# A nanobody against an archaeal IclR-type protein, loop by loop

A glutamine sits at the very tip of the target chain, just beyond its last helix, and the starting nanobody was modelled with hydrogen bonds to it. The target was an archaeal HTH IclR-type domain-containing protein. All the structures and binding outcomes here came from computation, and none was measured.

Target sequence: MNLSPVKRLILETMWLMSKPAKAKEIAEETGLGFPSVMMHIIGLTRMGYVQTPERGYYSITEKGKRALGFPQINGKTAEKLLAYVPMDKAFHFYADVGKPLSVYATSLQDFCEKILKVDLASIEFHANRGDFENWFNGLGDIELARKVFLLKGKASGEELRRILYETVKNRCAELAALRLQ

Starting nanobody: EVQLVESGGGLVQPGGSLRLSCAASGVTFSNYAMGWFRQAPGKGREFVATHSNFDNGERTNYADSVKGRFTISRDNAGNSVYLQMNSLRAEDTAVYYCLFVGASPDTSRLIEEYWGQGTQVTVSS

A model of the two together, with the target as the first chain:
């Protein structure tokens, strides 16, 4: 089912936000007027794409994520996404072209450990090239890859390190909960 | 550390209902799932239901064997999760365990998993 461009913008904005949000916050992030945001949130809620975890706060549902094109992930897929990969599939950190750091991530959890310690220059080098999201796509996590693509454009320096760490850590916890099912 | 206290178990006739509660204390996590697993005598733990809210996406999941009969819900204010169990059957007899899985706020750990002590549910005529 296709979403209107405005509804898609609002829904993707909510998906990108880390916490349930007030309509005013969504209006600020999207650049849309508050009455327009409220009208569309009502429609998205009726479609089952938006929920209200607390009065006045809105968040995307799993059905909403599917409307954005993200597949539902079951326990088997979650287990695969969390698994260690062989060294030839690992993420290899470089400081610059031709300057490997001999630092590798062999899983999403290992990535979280390495991203906290690796030189900031390496993080910026890979972020500018799209290497992180390409690796997540290669593991099969298109939702994580898309989130990192959008979030990296909003941060630099140590803030970028923090966003990468927190985003992937939260994903690991989500996948761990799914894997148990 | 998170501690989980289950309540609401007991003896009920087939077709009856029970409501399980699990209260979490010591929660400092922003992103976590809570849910229920069960273990019948001589069998492994099996998934029943979860409620999670990772990355602004609330998700409920149910085992196929309980869909339409069990409903999970969550109290945002109290960090509690509930399992409304309707149309109970003999095969639902088990110890029901509360589960907590969260993204650790501590950088020395990534994911934390906690289990309650369990509450007995017995469905018998």
């Amino acid at each position: 089912m296709n979403l209107s461009p405005v509804k898609r913008l609002i829904l993707e904005t909510m998906w990108l936000m880390s916490k349930p949000a007030k309509a005013k916050e969504i209006a600020e992030e999207t650049g849309l007027g508050f009455p327009s945001v409220m009208m569309h949130i009502i429609g998205l809620t009726r479609m089952g794409y938006v929920q209200t975890p607390e009065r006045g706060y809105y968040s995307i549902t799993e059905k909403g994520k599917r409307a954005l094109g993200f597949p539902q992930i079951n326990g088997k897929t979650a287990e695969k996404l969390l698994a260690y990969v062989p060294m030839d599939k690992a993420f290899h950190f470089y400081a610059d072209v031709g300057k490997p750091l001999s630092v590798y991530a062999t899983s999403l959890q290992d990535f979280c450990e390495k991203i906290l310690k690796v030189d900031l220059a390496s993080i910026e080098f890979h972020a500018n090239r799209g290497d992180f999201e390409n690796w997540f796509n290669g593991l099969g996590d298109i939702e994580l890859a898309r989130k990192v693509f959008l979030l990296k454009g909003k941060a630099s320096g140590e803030e970028l390190r923090r966003i990468l760490y927190e985003t992937v850590k939260n994903r690991c916890a989500e996948l761990a909960a799914l894997r148990l099912q | 550390e998170v501690q989980l206290v289950e309540s609401g178990g007991g003896l009920v006739q087939p077709g009856g209902s029970l409501r399980l509660s699990c209260a979490a204390s010591g929660v400092t996590f922003s992103n976590y799932a809570m849910g229920w697993f069960r273990q019948a005598p001589g069998k492994g733990r099996e998934f029943v239901a979860t409620h999670s809210n990772f990355d602004n996406g609330e998700r409920t999941n149910y085992a196929d064997s309980v869909k339409g009969r069990f409903t999970i819900s969550r109290d945002n204010a109290g960090n509690s999760v509930y399992l409304q169990m309707n149309s109970l059957r003999a095969e639902d007899t088990a110890v029901y365990y509360c589960l907590f899985v969260g993204a650790s706020p501590d950088t020395s750990r990534l994911i934390e998993e906690y289990w309650g002590q369990g509450t007995q549910v017995t469905v018998s005529s």

Numbering runs sequentially along each chain and follows no antibody scheme. That glutamine, the target's Gln181, met the binder's Phe47, Thr50 and Asn61. CDR3 lay against the terminal helix and a neighbouring one, while CDR2 reached toward the target's Ser18 and Glu62. A script chose the replacements, all in the binder, and each variant was built on and compared with the best design so far, called the parent.

## CDR3 against the helices

Under T107L, the predicted affinity fell sharply. The binder's Thr107 had rested against the target's Leu116 and Tyr165, whereas leucine only grazed them. Those neighbours might seem ideal for a hydrophobic side chain, but leucine branches farther from the backbone than threonine and perhaps fitted them less well.

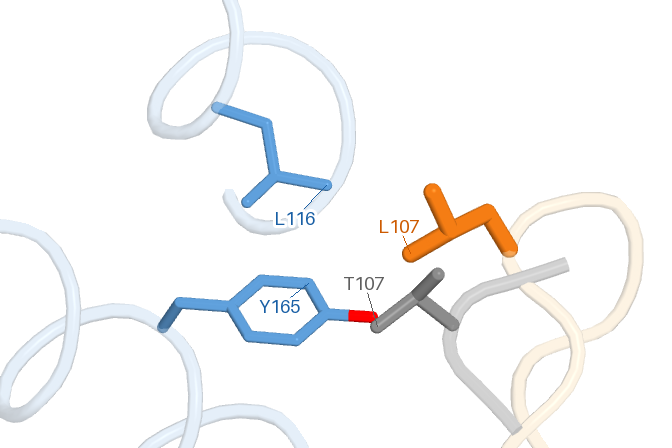
T107L beside the target's Leu116 and Tyr165, with the old side chain in gray, the new one in orange and target residues in blue. These views use one predicted model apiece and draw its polar contacts as dashes; a bond that most other predictions lack is treated as absent in the text.

In silico, L110V raised affinity for the target. Valine kept leucine's contacts with the target's Gln109, Cys112 and Lys169, and exchanged Tyr165 for Cys172. Elsewhere, the binder's Asn31 gained a hydrogen bond to the target's Asn170, and its Val101 reached the target's Ala176, though some other packing was lost. The shorter side chain may have let the loop settle more comfortably between the helices. This variant became the parent.

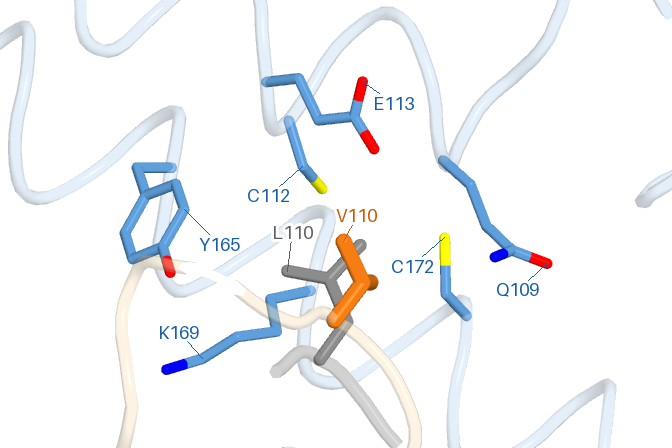
L110V among the target's Gln109, Cys112, Tyr165, Lys169 and Cys172.

## The CDR2 turn

Carrying N56L, the binder was predicted to be weaker than its parent. Its Asn56 had hydrogen-bonded to the backbone of the target's Met14. Leucine, whose side chain cannot do that, lay against the target's Ile60 and Lys65 instead, and the binder's Asn31 also lost its hydrogen bond. The new packing apparently did not repay the polar losses.

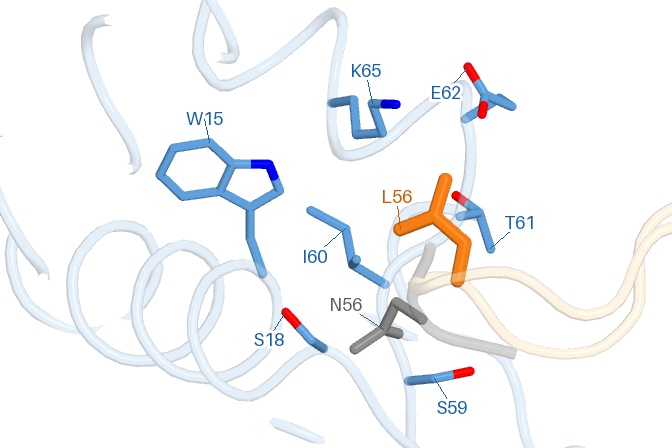
N56L near the target's Ser18, Ile60 and Lys65.

For the N56M/R59Y/E113Y variant, the modelled interface bound far worse. Methionine gave up the bond to the target's Met14, and tyrosine at binder position 59 lost arginine's salt bridge to the target's Glu62. The binder's new Tyr113 did hydrogen-bond to the target's Arg179, but the whole pose shifted, and no single replacement could be blamed.

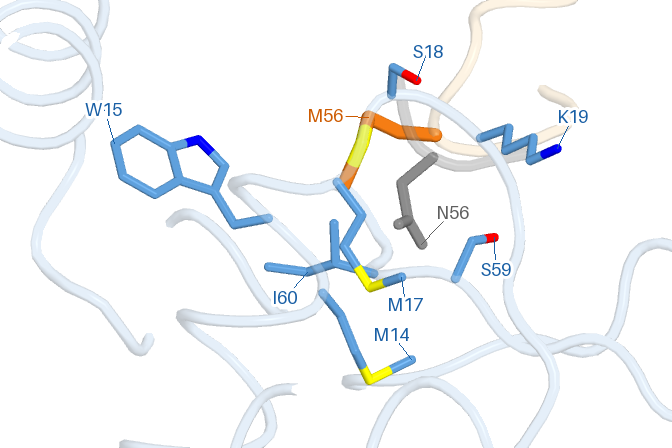
N56M near the target's Met14, Trp15 and Ser18.

## Along the terminal helix and its flank

Under I111V, the computed affinity hardly moved. The binder's Ile111 had touched the target's Gln109, Cys172 and Ala176, while valine touched Cys172 and Ala173. Both side chains are hydrophobic and branch close to the backbone, which may explain the even trade. The parent kept isoleucine.

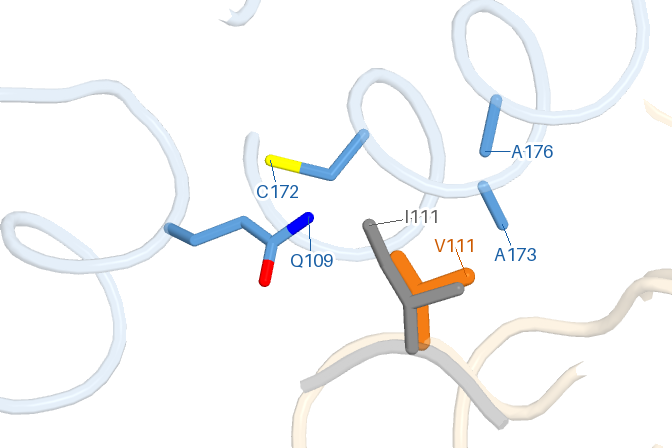
I111V beside the target's Gln109, Cys172, Ala173 and Ala176.

In silico, R59L/L99M/D106Q lowered affinity greatly. The complex could not be placed reliably, so only the old contacts offered clues. The binder's Arg59 had paired with the target's Glu62, its Leu99 had leaned on the target's Leu180, and its Asp106 had scarcely met the target. Losing the charge pair was one plausible cost.

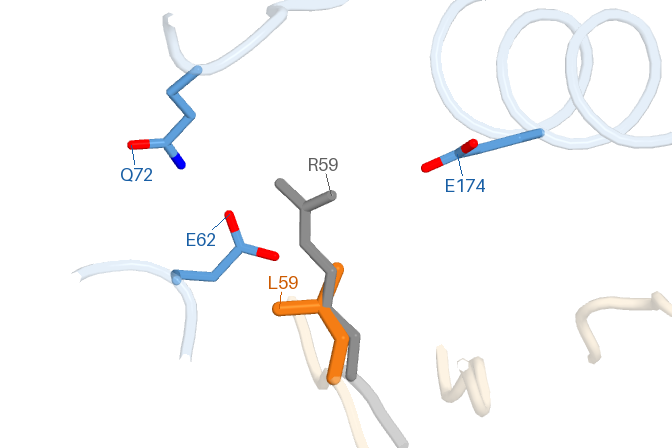
R59L laid onto the parent's pose, near the target's Glu62, Gln72 and Glu174.

Carrying V101S/G102S/T107Q, the binder was expected to be much weaker, and its position on the target was uncertain. Its Val101 had covered the target's Ala176 and Ala177, a nonpolar patch with little to offer a serine side chain. Replacing the binder's Gly102 could also have restricted the loop, and its Thr107 was gone too, so the causes could not be separated.

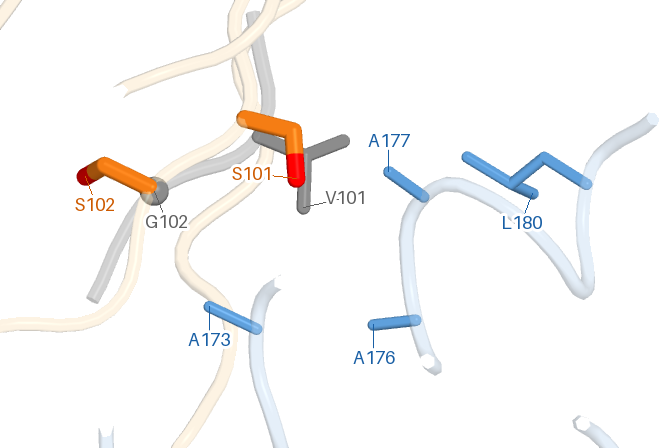
V101S/G102S laid onto the parent's pose, facing the target's Ala173, Ala176 and Ala177.

## CDR2 between the helix and the loops

For the F54I variant, predicted binding was far worse. The binder's Phe54 had lain over the target's Ala173 and Glu174, with its backbone hydrogen-bonded to Asn170. Isoleucine touched Glu174 and Leu178 instead, and both that bond and the one from the binder's Asn31 disappeared. A flat ring probably suited the shallow surface around the alanine better than a branched chain did.

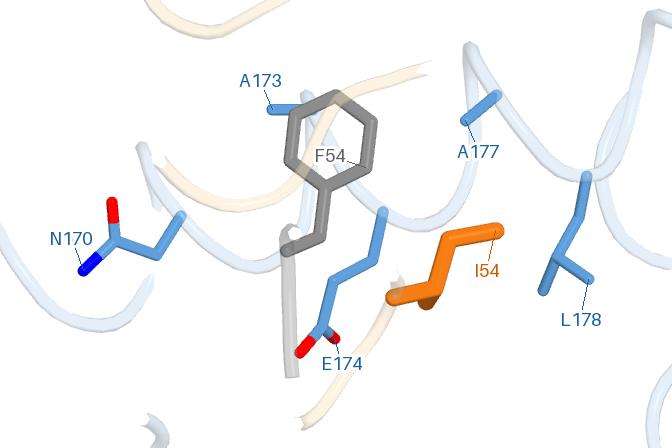
F54I against the target's Asn170, Ala173, Glu174 and Leu178.

Under N31G/N56R/T107G, the predicted affinity dropped steeply, and no dependable pose emerged. The glycines removed side chains that had met the target's Asn170, Leu116 and Tyr165, while a long, charged arginine replaced the asparagine that had bonded to the target's Met14. Any of these could have mattered.

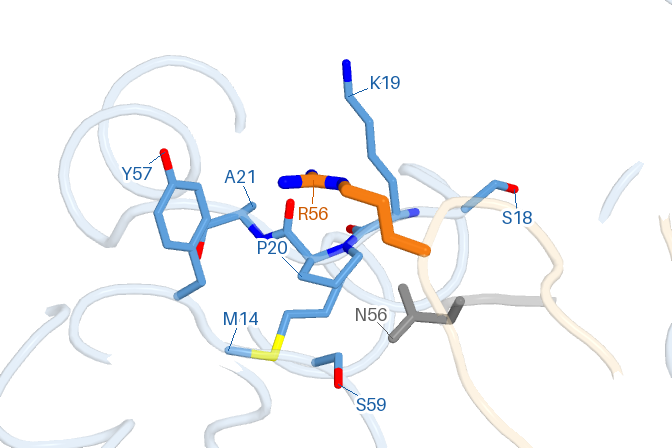
N56R laid onto the parent's pose, near the target's Met14, Ser18, Lys19 and Pro20.

In silico, N56G/G57V/E113I increased affinity. The binder's Gly56 lost the bond to the target's Met14 but used its own backbone to hydrogen-bond to the target's Ser59. Where glycine had only skimmed the surface, the binder's Val57 nestled against the target's Thr61, Glu62 and Lys65. Position 113 remained marginal, just brushing the target's Leu180. The binder's Phe54 added contact with the target's Ala177, although Asn31 lost its hydrogen bond.

A flexible glycine may have let the turn present valine to the target, but the three replacements were never separated. All were carried into the new parent, where the binder's Arg59 still touched the target's Glu62 without a salt bridge.

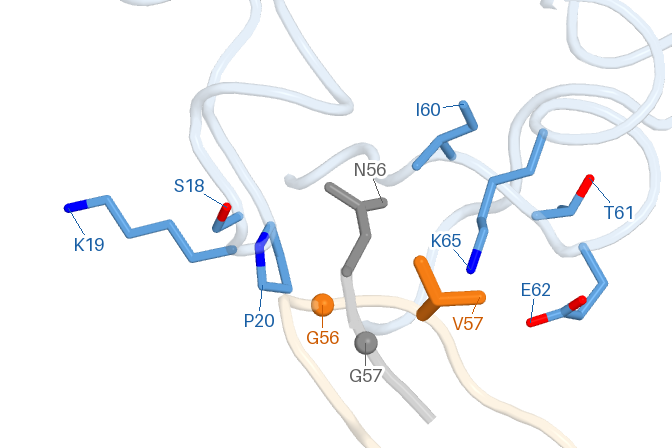
N56G/G57V near the target's Ser18, Thr61, Glu62 and Lys65.

Carrying T50V/F54I/R59K, the binder was predicted to be far weaker than this parent. Valine lacked the hydroxyl with which Thr50 had bonded to the target's Gln181, and isoleucine again left the target's Ala173. Lysine kept contact with the target's Glu62. The binder's framework residues Phe37 and Phe47 lost their hold on the target's Leu180 and Gln181. New contacts, including a salt bridge from the binder's Asp55 to the target's Lys65, apparently could not compensate.

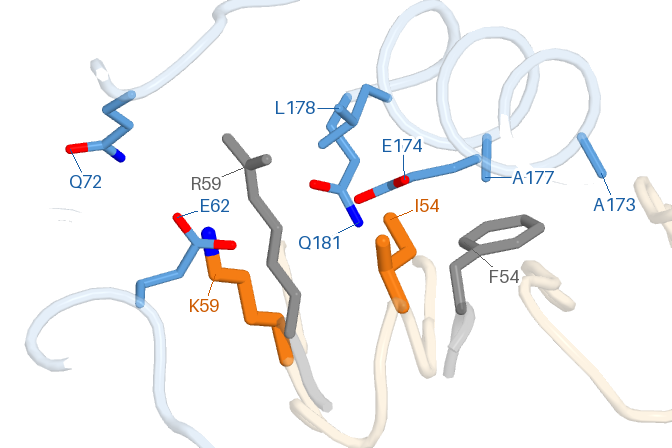
F54I/R59K near the target's Glu62, Ala173, Glu174, Leu178 and Gln181.

## Around the rim of the site

For the N31T/S104T/I113V variant, modelled binding was much worse. Threonine at binder position 31 made no consistent contact where asparagine had touched the target's Asn170. The binder's Thr104 preserved the backbone hydrogen bond to the target's Lys169, and position 113 stayed peripheral. These modest contact changes did not explain so large a fall.

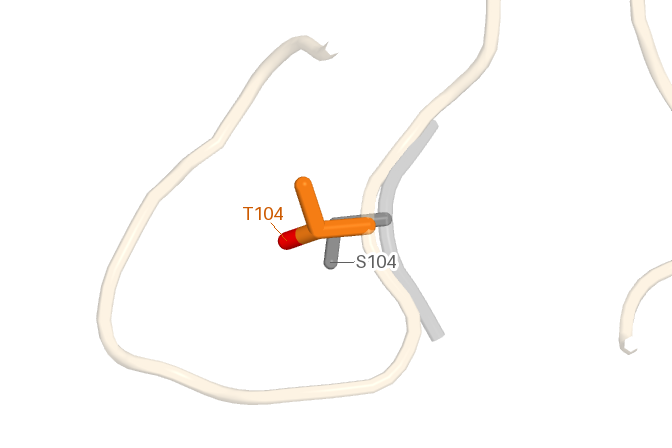
S104T, with no target residue close enough to be drawn.

Under R59P, the computed affinity fell a long way, and the binder could not be positioned with confidence. Proline removed the long side chain that had lain against the target's Glu62. It also lacks a backbone NH and restricts the chain, so it may have distorted the strand leaving CDR2.

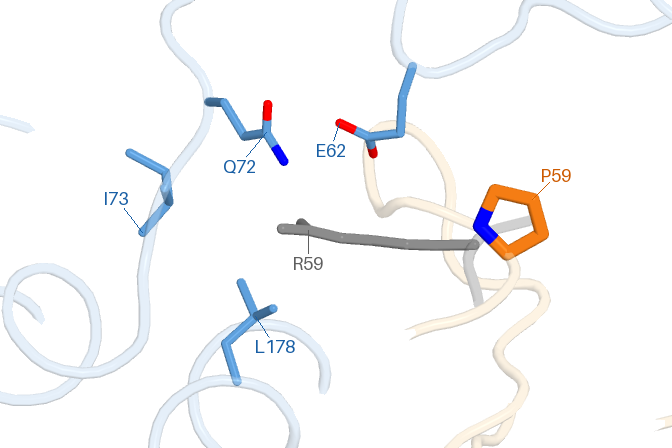
R59P laid onto the parent's pose, near the target's Glu62, Gln72 and Ile73.

In silico, G56A/P105I/T107W lowered affinity. Alanine kept the backbone bond to the target's Ser59 and added contact with its Lys19 and Pro20. Isoleucine, like proline, hardly reached the target's Lys169, and tryptophan still met Leu116 and Tyr165, so there was room for bulk at binder position 107. The decline may have reflected losses farther away, where the binder's Asn31 left the target's Asn170 and its Phe54 left Ala177.

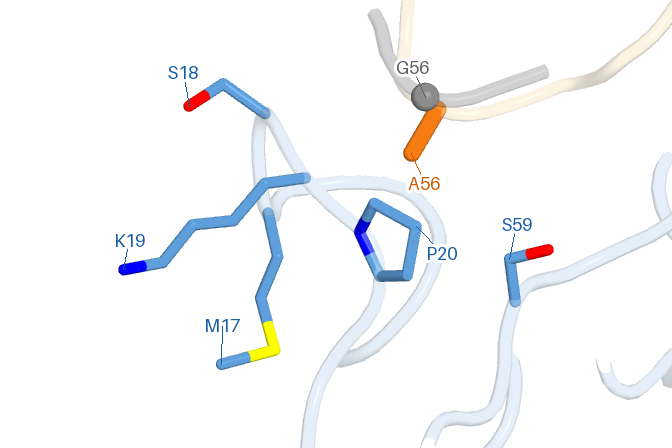
G56A beside the target's Lys19, Pro20 and Ser59.

Carrying A33G/V101P/T107V, the binder was expected to be far weaker, with no trustworthy pose. Its Ala33 had only grazed the target's Ala177, but Val101 and Thr107 had both packed against the helices. Proline could have bent CDR3, and valine lacked threonine's hydroxyl, though their effects could not be told apart.

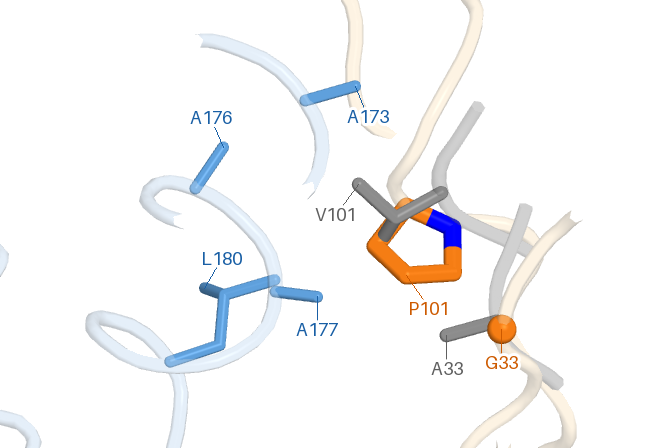
V101P/A33G laid onto the parent's pose, facing the target's Ala173, Ala176, Ala177 and Leu180.

## What this target wants from a binder

The best design carried N56G/G57V/L110V/E113I. It was predicted to bind far better than the starting nanobody, with a confidently modelled interface.

Best design: EVQLVESGGGLVQPGGSLRLSCAASGVTFSNYAMGWFRQAPGKGREFVATHSNFDGVERTNYADSVKGRFTISRDNAGNSVYLQMNSLRAEDTAVYYCLFVGASPDTSRVIEIYWGQGTQVTVSS

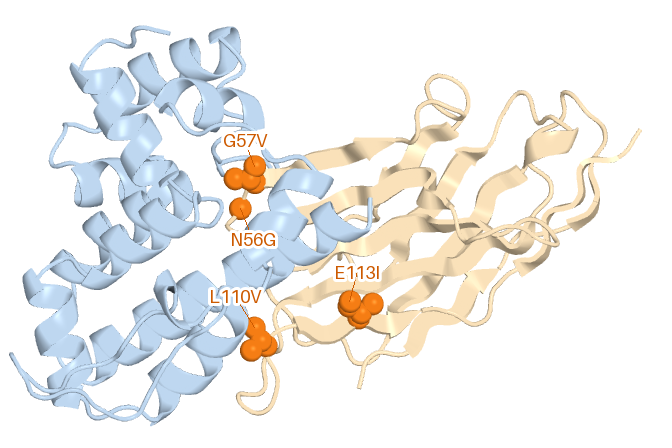
The whole final complex, with the target in pale blue, the binder in pale orange and side chains that differ from the start as orange spheres.

The predictions favored nonpolar cover along the target's terminal helix: the binder's aromatic Phe54 over Ala173, Glu174 and Ala177, its Val101 over Ala176 and Ala177, and its Phe37 and Leu99 against Leu180. Near the target's Cys172, valine was preferred to leucine at binder position 110, and either isoleucine or valine served at 111. In CDR2, the favored pairing was Gly56 with Val57, which came together with Ile113.

The best model also kept polar anchors, with the binder's Thr50 and Asn61 bonded to the target's Gln181, its Asp55 paired with Lys147, and its Ser104 backbone bonded to Lys169. Few of these were probed, and none alone.

The clearest replacements to avoid, by prediction, were F54I, R59P and T107L, and less severely N56L. Every variant that changed the binder's Asn31, Arg59, Val101 or Thr107 was predicted to bind worse, usually alongside other replacements, so the predictions favored leaving those residues in place.